Side-chain replacements in a nanobody designed against deoxyribonuclease-2-beta

Target, deoxyribonuclease-2-beta from Amniota (possibly a single domain of the protein): MPQLCARSRSSEIPSRHFTTLQSAQGQNFLHFAKSDFFLDDIFAAWMAQRLKTHLLTETWQRKRQELPSNCSLPYHVYNIKAIKISRQSYFSSYQDHAKWCISQKGTKNHWTCIGDLNRSPYQAFRSGGFICTQNRHIYHAFQGLVLYYENCSSGW

Starting binder, a 121-residue nanobody (VHH): QVQLQESGGGLEQPGGSLRLSCATSGVSITELDIGWYRQAPGKQRELVATFLAGIIELYADFVEGRFTISRDNAKNTVYLQMNGLRPEDTAVYYCHAELFDASGTFPKEYWGQGTQVTVSS

Predicted structure:
């Protein structure tokens, strides 16, 4: 077992780790991993900015325990609020425990990321991460689930 | 230490072509996220195209397939082939690089001095 009981300086334990992964067929994937020393929103502060694209995020959000959509940085993060399973079957993100994001529709980069962190204040302190692909078939499958998302909206 | 030098800008007609070069020294371009930004007068600097993680090509939506990023690792140089030029492509084009630490997280940023591209109306 690793010896993690000793106090370590934060500079000796990386708060984030980014790497490339390759499938047996040579497809490239990106891996974003954070520790609990990274005390920020992995989507807004890191993934959207590194991928250079706006993201739509679908994570389990409890009422009053959610991070709002964030447009304070060059690449925005929007909360998906509802998904459509079929023409007659919808459910809100408050009932969905999935954790994924896609690049905004209309970009040609077609990012899909799947991971293990909710976009919430509580989970900003948790270790976890996301694996991302530019596979167009995967992107379109997830894009087809989006019913609507929370825009940042200018204050009128 | 890391130095970026752009060249290849100039005056072109609409529909014309230019090829920009970014000669890089101080580090191998294979260790960088490296590419191109542009800034038109009175506007904010915006991404044009870049290599992410040394291998993945990203393009801004306005590029619409007209520009192609490429590189020559032996010459430590990144290129932007610009075809189908339009008057709205008029800007200073900057080479931009990010060198990430071993964890791949926080970059050091480097900018070239810029090269002017002008597309006459």
């Amino acid at each position: 077992m690793p010896q993690l009981c000793a106090r370590s300086r934060s500079s000796e334990i990386p708060s984030r780790h980014f790497t490339t992964l390759q499938s047996a067929q040579g497809q490239n994937f990106l891996h974003f991993a954070k520790s609990d020393f990274f005390l920020d929103d992995i989507f807004a502060a890191w993934m959207a900015q590194r991928l250079k694209t706006h993201l739509l995020t679908e994570t389990w959000q409890r009422k009053r325990q959610e991070l709002p959509s964030n447009c304070s940085l060059p690449y925005h993060v929007y909360n998906i609020k509802a998904i459509k399973i079929s023409r007659q079957s919808y459910f809100s993100s408050y009932q969905d425990h999935a954790k994924w994001c896609i690049s905004q529709k209309g970009t040609k980069n077609h990012w899909t990321c799947i991971g293990d962190l909710n976009r919430s204040p509580y989970q900003a302190f948790r270790s976890g991460g996301f694996i991302c692909t530019q596979n167009r078939h995967i992107y379109h499958a997830f894009q087809g689930l989006v019913l609507y998302y929370e825009n940042c909206s200018s204050g009128w | 230490q890391v130095q970026l030098q752009e060249s290849g800008g100039g005056l072109e007609q609409p529909g014309g072509s230019l090829r920009l070069s970014c000669a890089t020294s101080g580090v191998s371009i294979t260790e960088l996220d490296i590419g191109w930004y542009r800034q038109a007068p009175g506007k904010q600097r915006e991404l044009v195209a870049t290599f992410l993680a040394g291998i993945i090509e990203l393009y801004a939506d306005f590029v619409e397939g007209r520009f192609t990023i490429s590189r020559d690792n032996a010459k430590n140089t990144v290129y932007l082939q610009m075809n189908g030029l339009r008057p709205e492509d008029t800007a200073v084009y900057y080479c931009h690089a990010e060198l990430f630490d071993a964890s791949g997280t926080f970059p050091k940023e480097y900018w070239g001095q810029g090269t002017q591209v002008t597309v006459s109306s």

Residues are numbered sequentially along each chain, without an antibody numbering scheme. All structures, and all gains, losses and neutral effects, are computational estimates rather than measurements.

The site combines a basic patch with a largely nonpolar one. The target's R50, on a helix, forms a salt bridge with D33 of the binder's CDR1 and packs against F100 of CDR3. The target's K52, in a loop, pairs with binder E98, hydrogen-bonds to Y37 and lies against L47 and T50. In CDR2, binder L52 rests on target L51, and A53, I55, I56 and L58 spread over target F18, N28, L30, N109 and W111. Framework residue D61 meets the target loop at T107 and K108. Each mutant is made from the best design so far and compared with it.

The first replacement, L52P in CDR2, is predicted to be a major setback for binding. The original leucine packs against target L51, whereas the proline mutant cannot be placed on the target with confidence. Proline shortens the side chain, removes the backbone NH and restricts the chain, so it may distort CDR2 as well as give up the contact. L52 is retained.

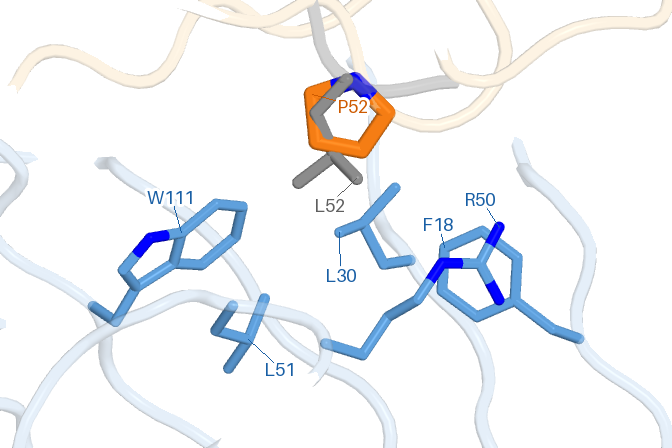
L52P is shown with target F18, L30, R50, L51 and W111; in the close-ups the old side chain is gray, the new one orange and the target's residues blue. Only one of the repeated predictions is pictured each time, with dashes for its possible hydrogen bonds; a bond that most other predictions lack is treated as absent in the text.

Together, A102R and P107E in CDR3 strengthen modelled binding. Neither original residue has a steady target contact, E107 still has none, and R102 only grazes target H17 and F18. The new interactions arise elsewhere: binder S103 packs on target R16 and makes a backbone-to-backbone hydrogen bond with H17, and binder L58 reaches target K52. The pair may let CDR3 settle along the edge of the target's strand, although the contributions cannot be separated. Both replacements are carried forward.

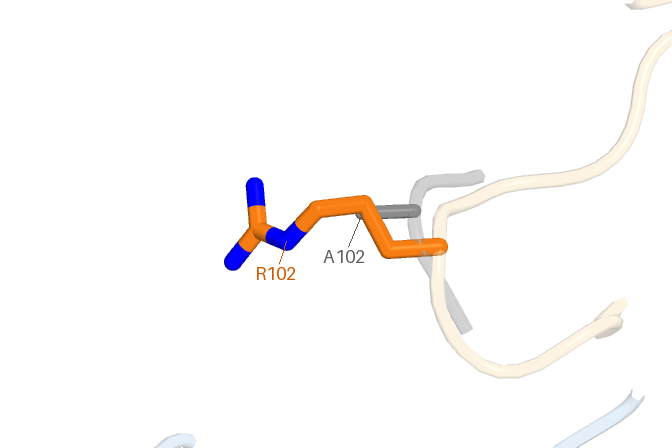
A102R is shown alone, with no target residue close enough to be drawn.

The combination of D33Y in CDR1 and T50Y in CDR2 is expected to weaken the complex severely. Beforehand, binder D33 forms a salt bridge with target R50 and binder T50 packs on target K52; afterwards, no reliable binding arrangement emerges. Loss of the charge pair and crowding by the aromatic rings are both plausible causes. Neither replacement is kept.

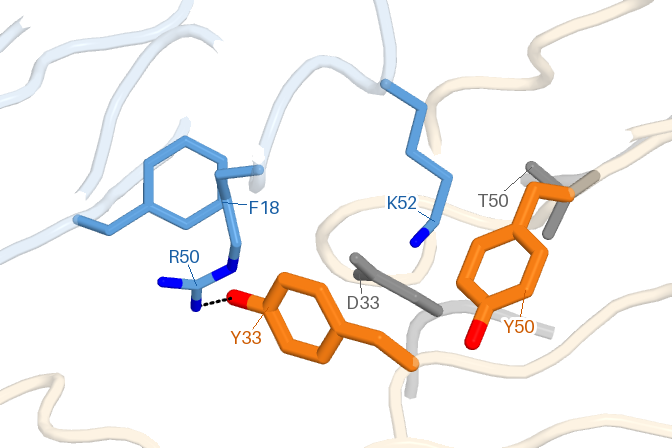
D33Y and T50Y are shown with target F18, R50 and K52.

The G104N mutant, altered in CDR3, is predicted to bind less well. Glycine lies lightly against target R16, F18, W46 and R50, and asparagine packs more firmly on F18 and W46. However, binder S103 loses its packing on target R16 and its backbone bond to H17, and binder L52 leaves target L30, while L58 gains a contact with target L51. Making room for a side chain here seems to pull the neighboring backbone off the strand. Glycine stays.

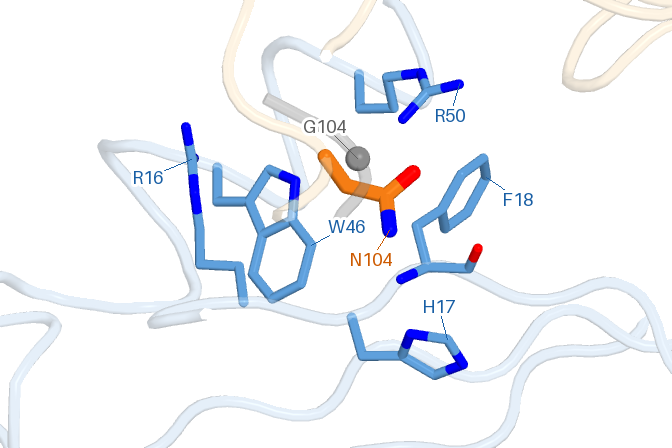
G104N is shown with target R16, H17, F18, W46 and R50.

L52Y is computed to bind far more weakly than the best design so far. At this stage the leucine sits among target F18, L30 and L51, and with tyrosine the model finds no convincing complex. These neighbors are nonpolar, but the space between them may be too tight for a rigid ring tipped with a hydroxyl. The replacement is discarded.

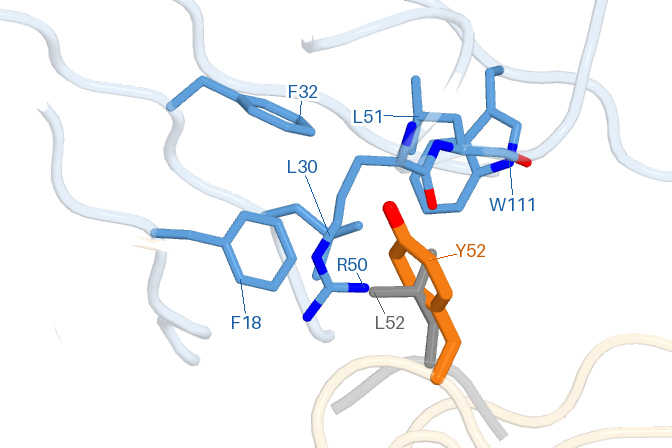
L52Y is shown with target F18, L30, F32, R50, L51 and W111.

For I56M with L58V, both in CDR2, the prediction is a gain in affinity. Methionine keeps the isoleucine's contacts with target N28, L30 and W111 and extends to Q134. The shorter valine remains on target N109 and W111 but no longer reaches K52. Binder L52 also slips off target F18 and L30, and binder D61 loses its hydrogen bond to the backbone of target K108. The contacts therefore do not readily explain the gain, though a better fit around W111 is possible. Both replacements enter the best design so far.

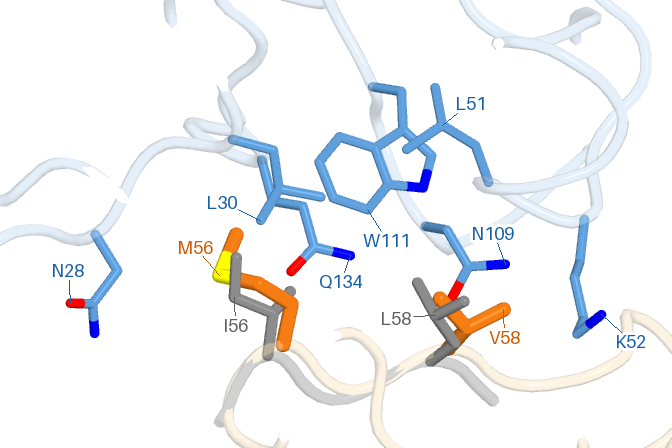
I56M and L58V are shown with target N28, L30, L51, K52, N109, W111 and Q134.

The pairing of L52E with F100Y amounts to a large predicted downgrade. Leucine packs on target L51 and W111; glutamate keeps L51, leaves W111 and forms a salt bridge with R50. Tyrosine rests on target R50 as phenylalanine does, and binder R102 gains a backbone hydrogen bond to target H17. The cost of stripping water from a carboxylate in nonpolar surroundings may outweigh the new bonds, but the tyrosine could share responsibility. Both are set aside.

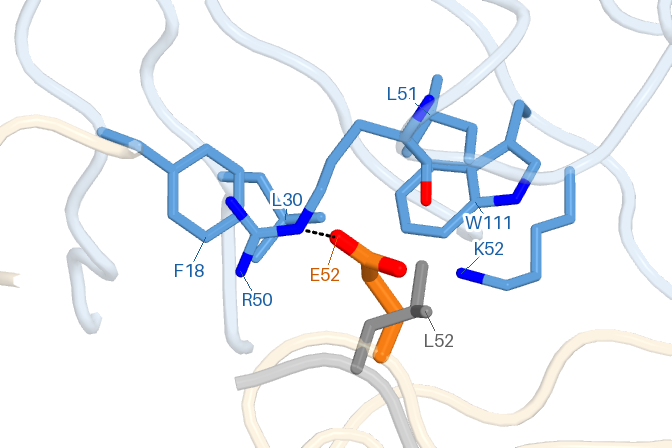
L52E is shown with target F18, L30, R50, L51, K52 and W111.

M56E weakens binding in the model. Glutamate still lies on target L30 and W111 and turns the methionine's packing on Q134 into a hydrogen bond, but contact with N28 disappears, and binder V58 comes away from W111. A negative charge is probably a poor match for a leucine and tryptophan surface, even with a polar partner at its edge. M56 remains.

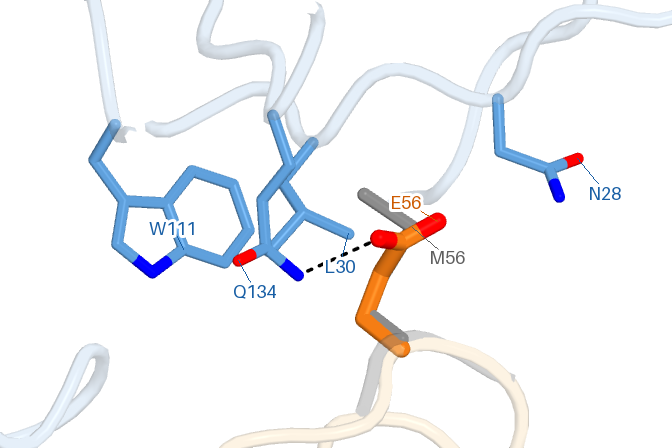
M56E is shown with target N28, L30, W111 and Q134.

F100R is expected to destabilize the complex substantially. The phenylalanine ring packs against target R50, a favorable setting for an aromatic group. Arginine also packs there but brings like charges together, and binder S103 loses its backbone bond to target H17. Repulsion that also unsettles CDR3 is the likely explanation. F100 is kept.

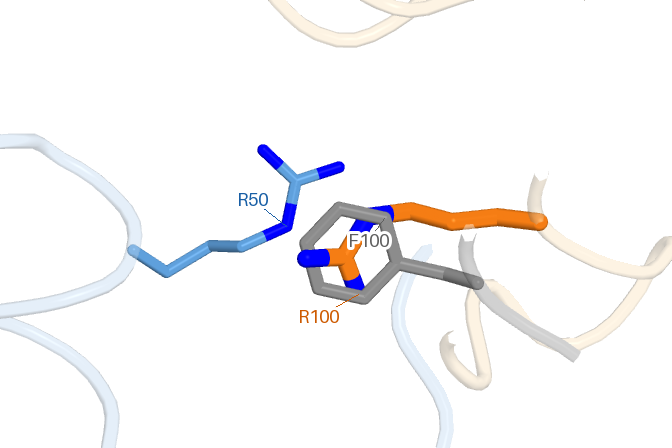
F100R is shown with target R50.

The E57S mutant, altered in CDR2, is predicted to bind about equally well. Both residues hydrogen-bond to target Q134 through the backbone, which suggests that side-chain length and charge matter little here. The best design so far keeps E57.

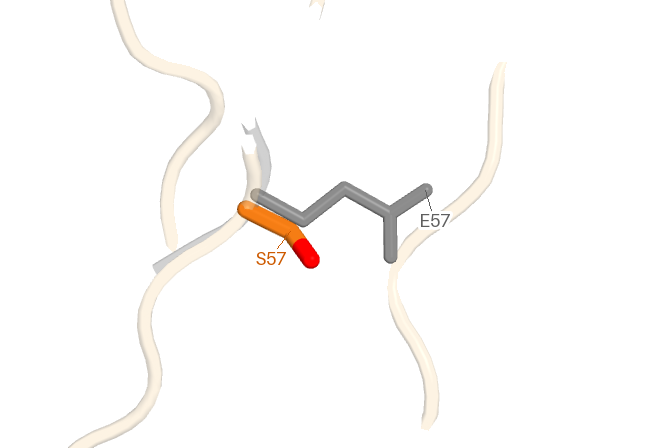
E57S is shown alone, as no target residue is near enough to be drawn.

Y59F, also in CDR2, gives computed binding on par with the best design so far. The backbone hydrogen bond to target N109 persists, and the deleted hydroxyl has no evident role at the interface. The replacement is not adopted.

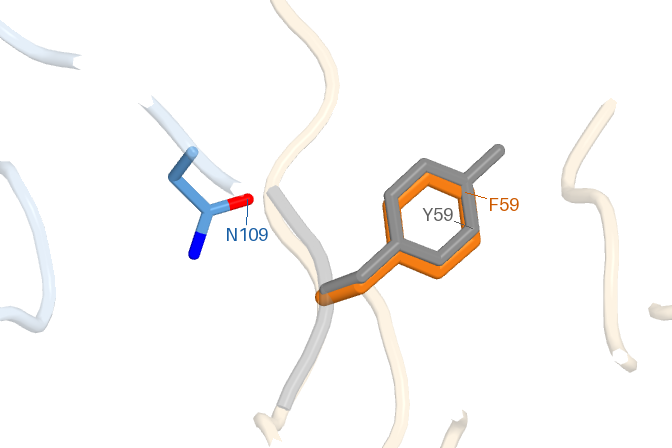
Y59F is shown with target N109.

For L52I, the estimate is an increase in affinity. Leucine packs on target L51 and W111, whereas isoleucine packs on L51 and R50; binder T50 meanwhile loses contact with target K52. Isoleucine has the same size and nonpolar character but branches nearer the backbone, which may fit it to the target's helix without the constraint of proline, the bulk of tyrosine or the charge of glutamate. I52 is carried forward.

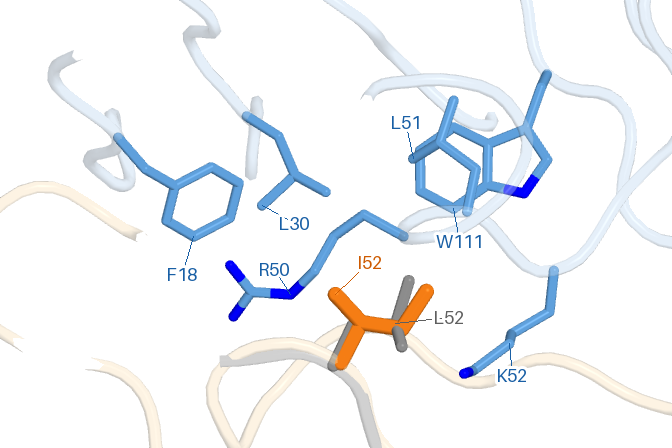
L52I is shown with target F18, L30, R50, L51, K52 and W111.

F100D with S103Q represents a predicted step down in binding. Aspartate exchanges the ring's packing on target R50 for a salt bridge, and binder I52 loses its own contact with R50. Serine packs on target R16 and bonds backbone to backbone with H17 and F18, while glutamine only brushes P14 and R16. The salt bridge apparently fails to make up for the lost packing and strand pairing, though neither replacement is tested alone. Both are dropped.

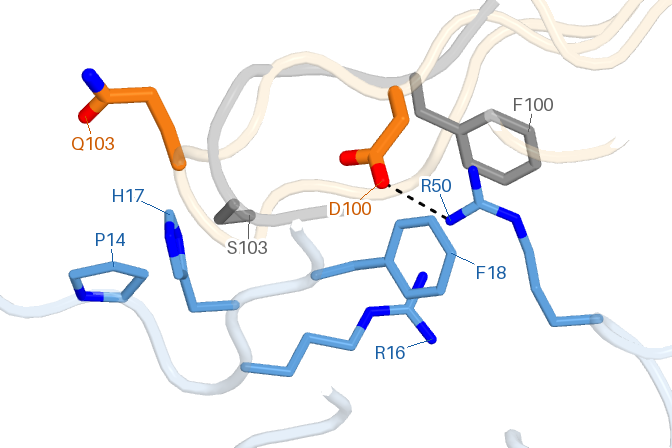
S103Q and F100D are shown with target P14, R16, H17, F18 and R50.

E98D in CDR3 leaves modelled binding essentially as it is. The shorter acid gives up glutamate's salt bridge and makes only marginal contact with target K52, while binder T50 resumes packing on that lysine. Either the packing compensates or the salt bridge contributes little. E98 stays in place.

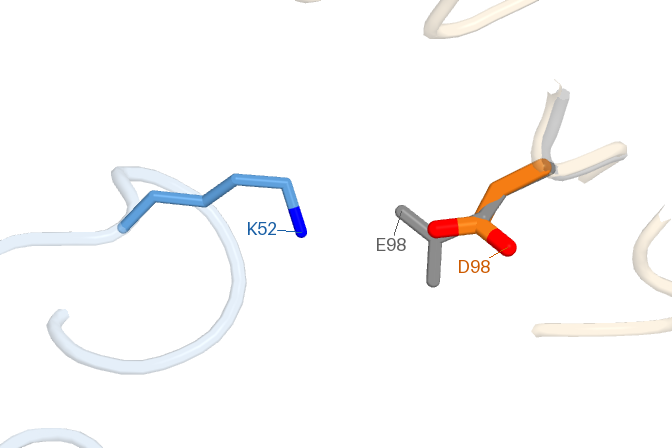
E98D is shown with target K52.

M56S is expected to leave the strength of the complex about unchanged. Of the methionine's partners, target N28, L30, W111 and Q134, serine retains only W111, but binder I55 now covers L30. A long nonpolar side chain thus seems dispensable, which supports the view that glutamate's difficulty here is its charge. Methionine is retained.

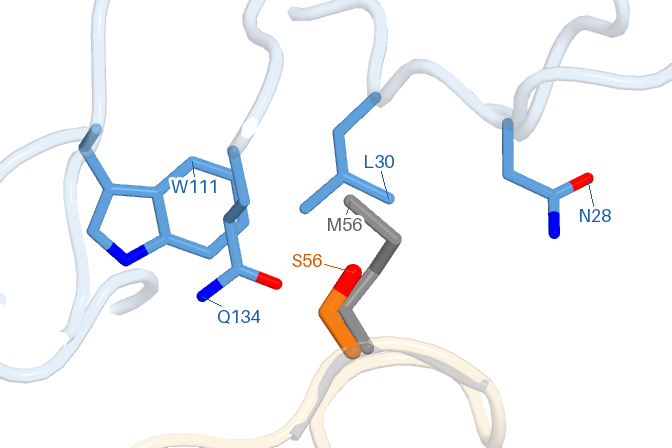
M56S is shown with target N28, L30, W111 and Q134.

The mutant carrying V58L and F100Y is predicted to bind worse. Leucine keeps the valine's contact with target N109 but trades W111 for K52, and tyrosine stays on target R50. In CDR3, R102 gains backbone bonds to target H17 and F18 and G104 gains one to R16, while S103 loses its bond to F18. Binder I52 also leaves target R50. The lost packing may matter more than the added bonds, but the effect cannot be assigned to either replacement. Neither is kept.

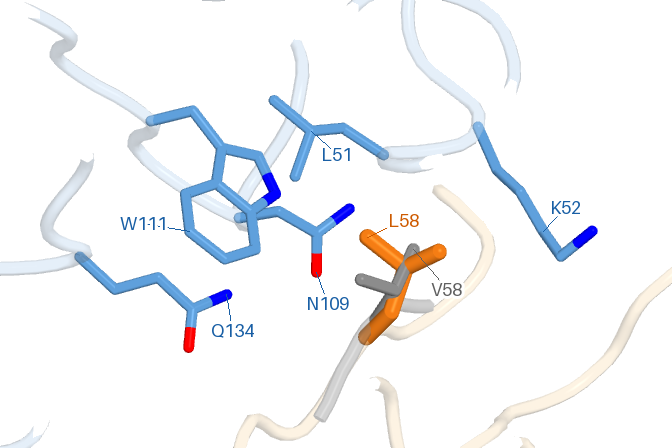
V58L is shown with target L51, K52, N109, W111 and Q134.

The best design overall carries L52I, I56M, L58V, A102R and P107E. It is predicted to bind far better than the starting nanobody, and its interface is modelled with confidence.

Final binder: QVQLQESGGGLEQPGGSLRLSCATSGVSITELDIGWYRQAPGKQRELVATFIAGIMEVYADFVEGRFTISRDNAKNTVYLQMNGLRPEDTAVYYCHAELFDRSGTFEKEYWGQGTQVTVSS

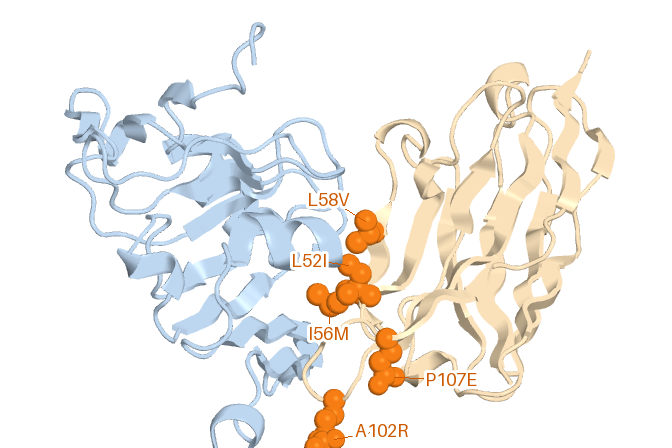
The whole final complex is shown with the target in pale blue, the binder in pale orange and the side chains that differ from the start as orange spheres.

For this target, the predictions favor a medium-sized aliphatic residue at binder position 52, best of all isoleucine, against target R50 and L51. They favor keeping D33 as the charge partner of target R50 and F100 as its aromatic partner; every mutant that alters either fares worse, although only F100R is examined alone. Around target L30 and W111, they favor an uncharged residue at binder position 56, whether methionine or serine, with valine at 58. In CDR3, they favor S103 and G104, together with the R102 and E107 pair, an arrangement that lays the backbone along target R16 to F18. Binder positions 57 and 59 bond through the backbone and tolerate the side chains tried, and position 98 accepts either acid.

The predictions disfavor proline, tyrosine and probably a charge at binder position 52, an acid at 56, a positive charge at 100, asparagine at 104, and tyrosines at 33 and 50 together. A new salt bridge or hydrogen bond is no guarantee of a predicted gain here, particularly when it comes at the expense of nonpolar packing or of the CDR3 backbone's pairing with the target strand.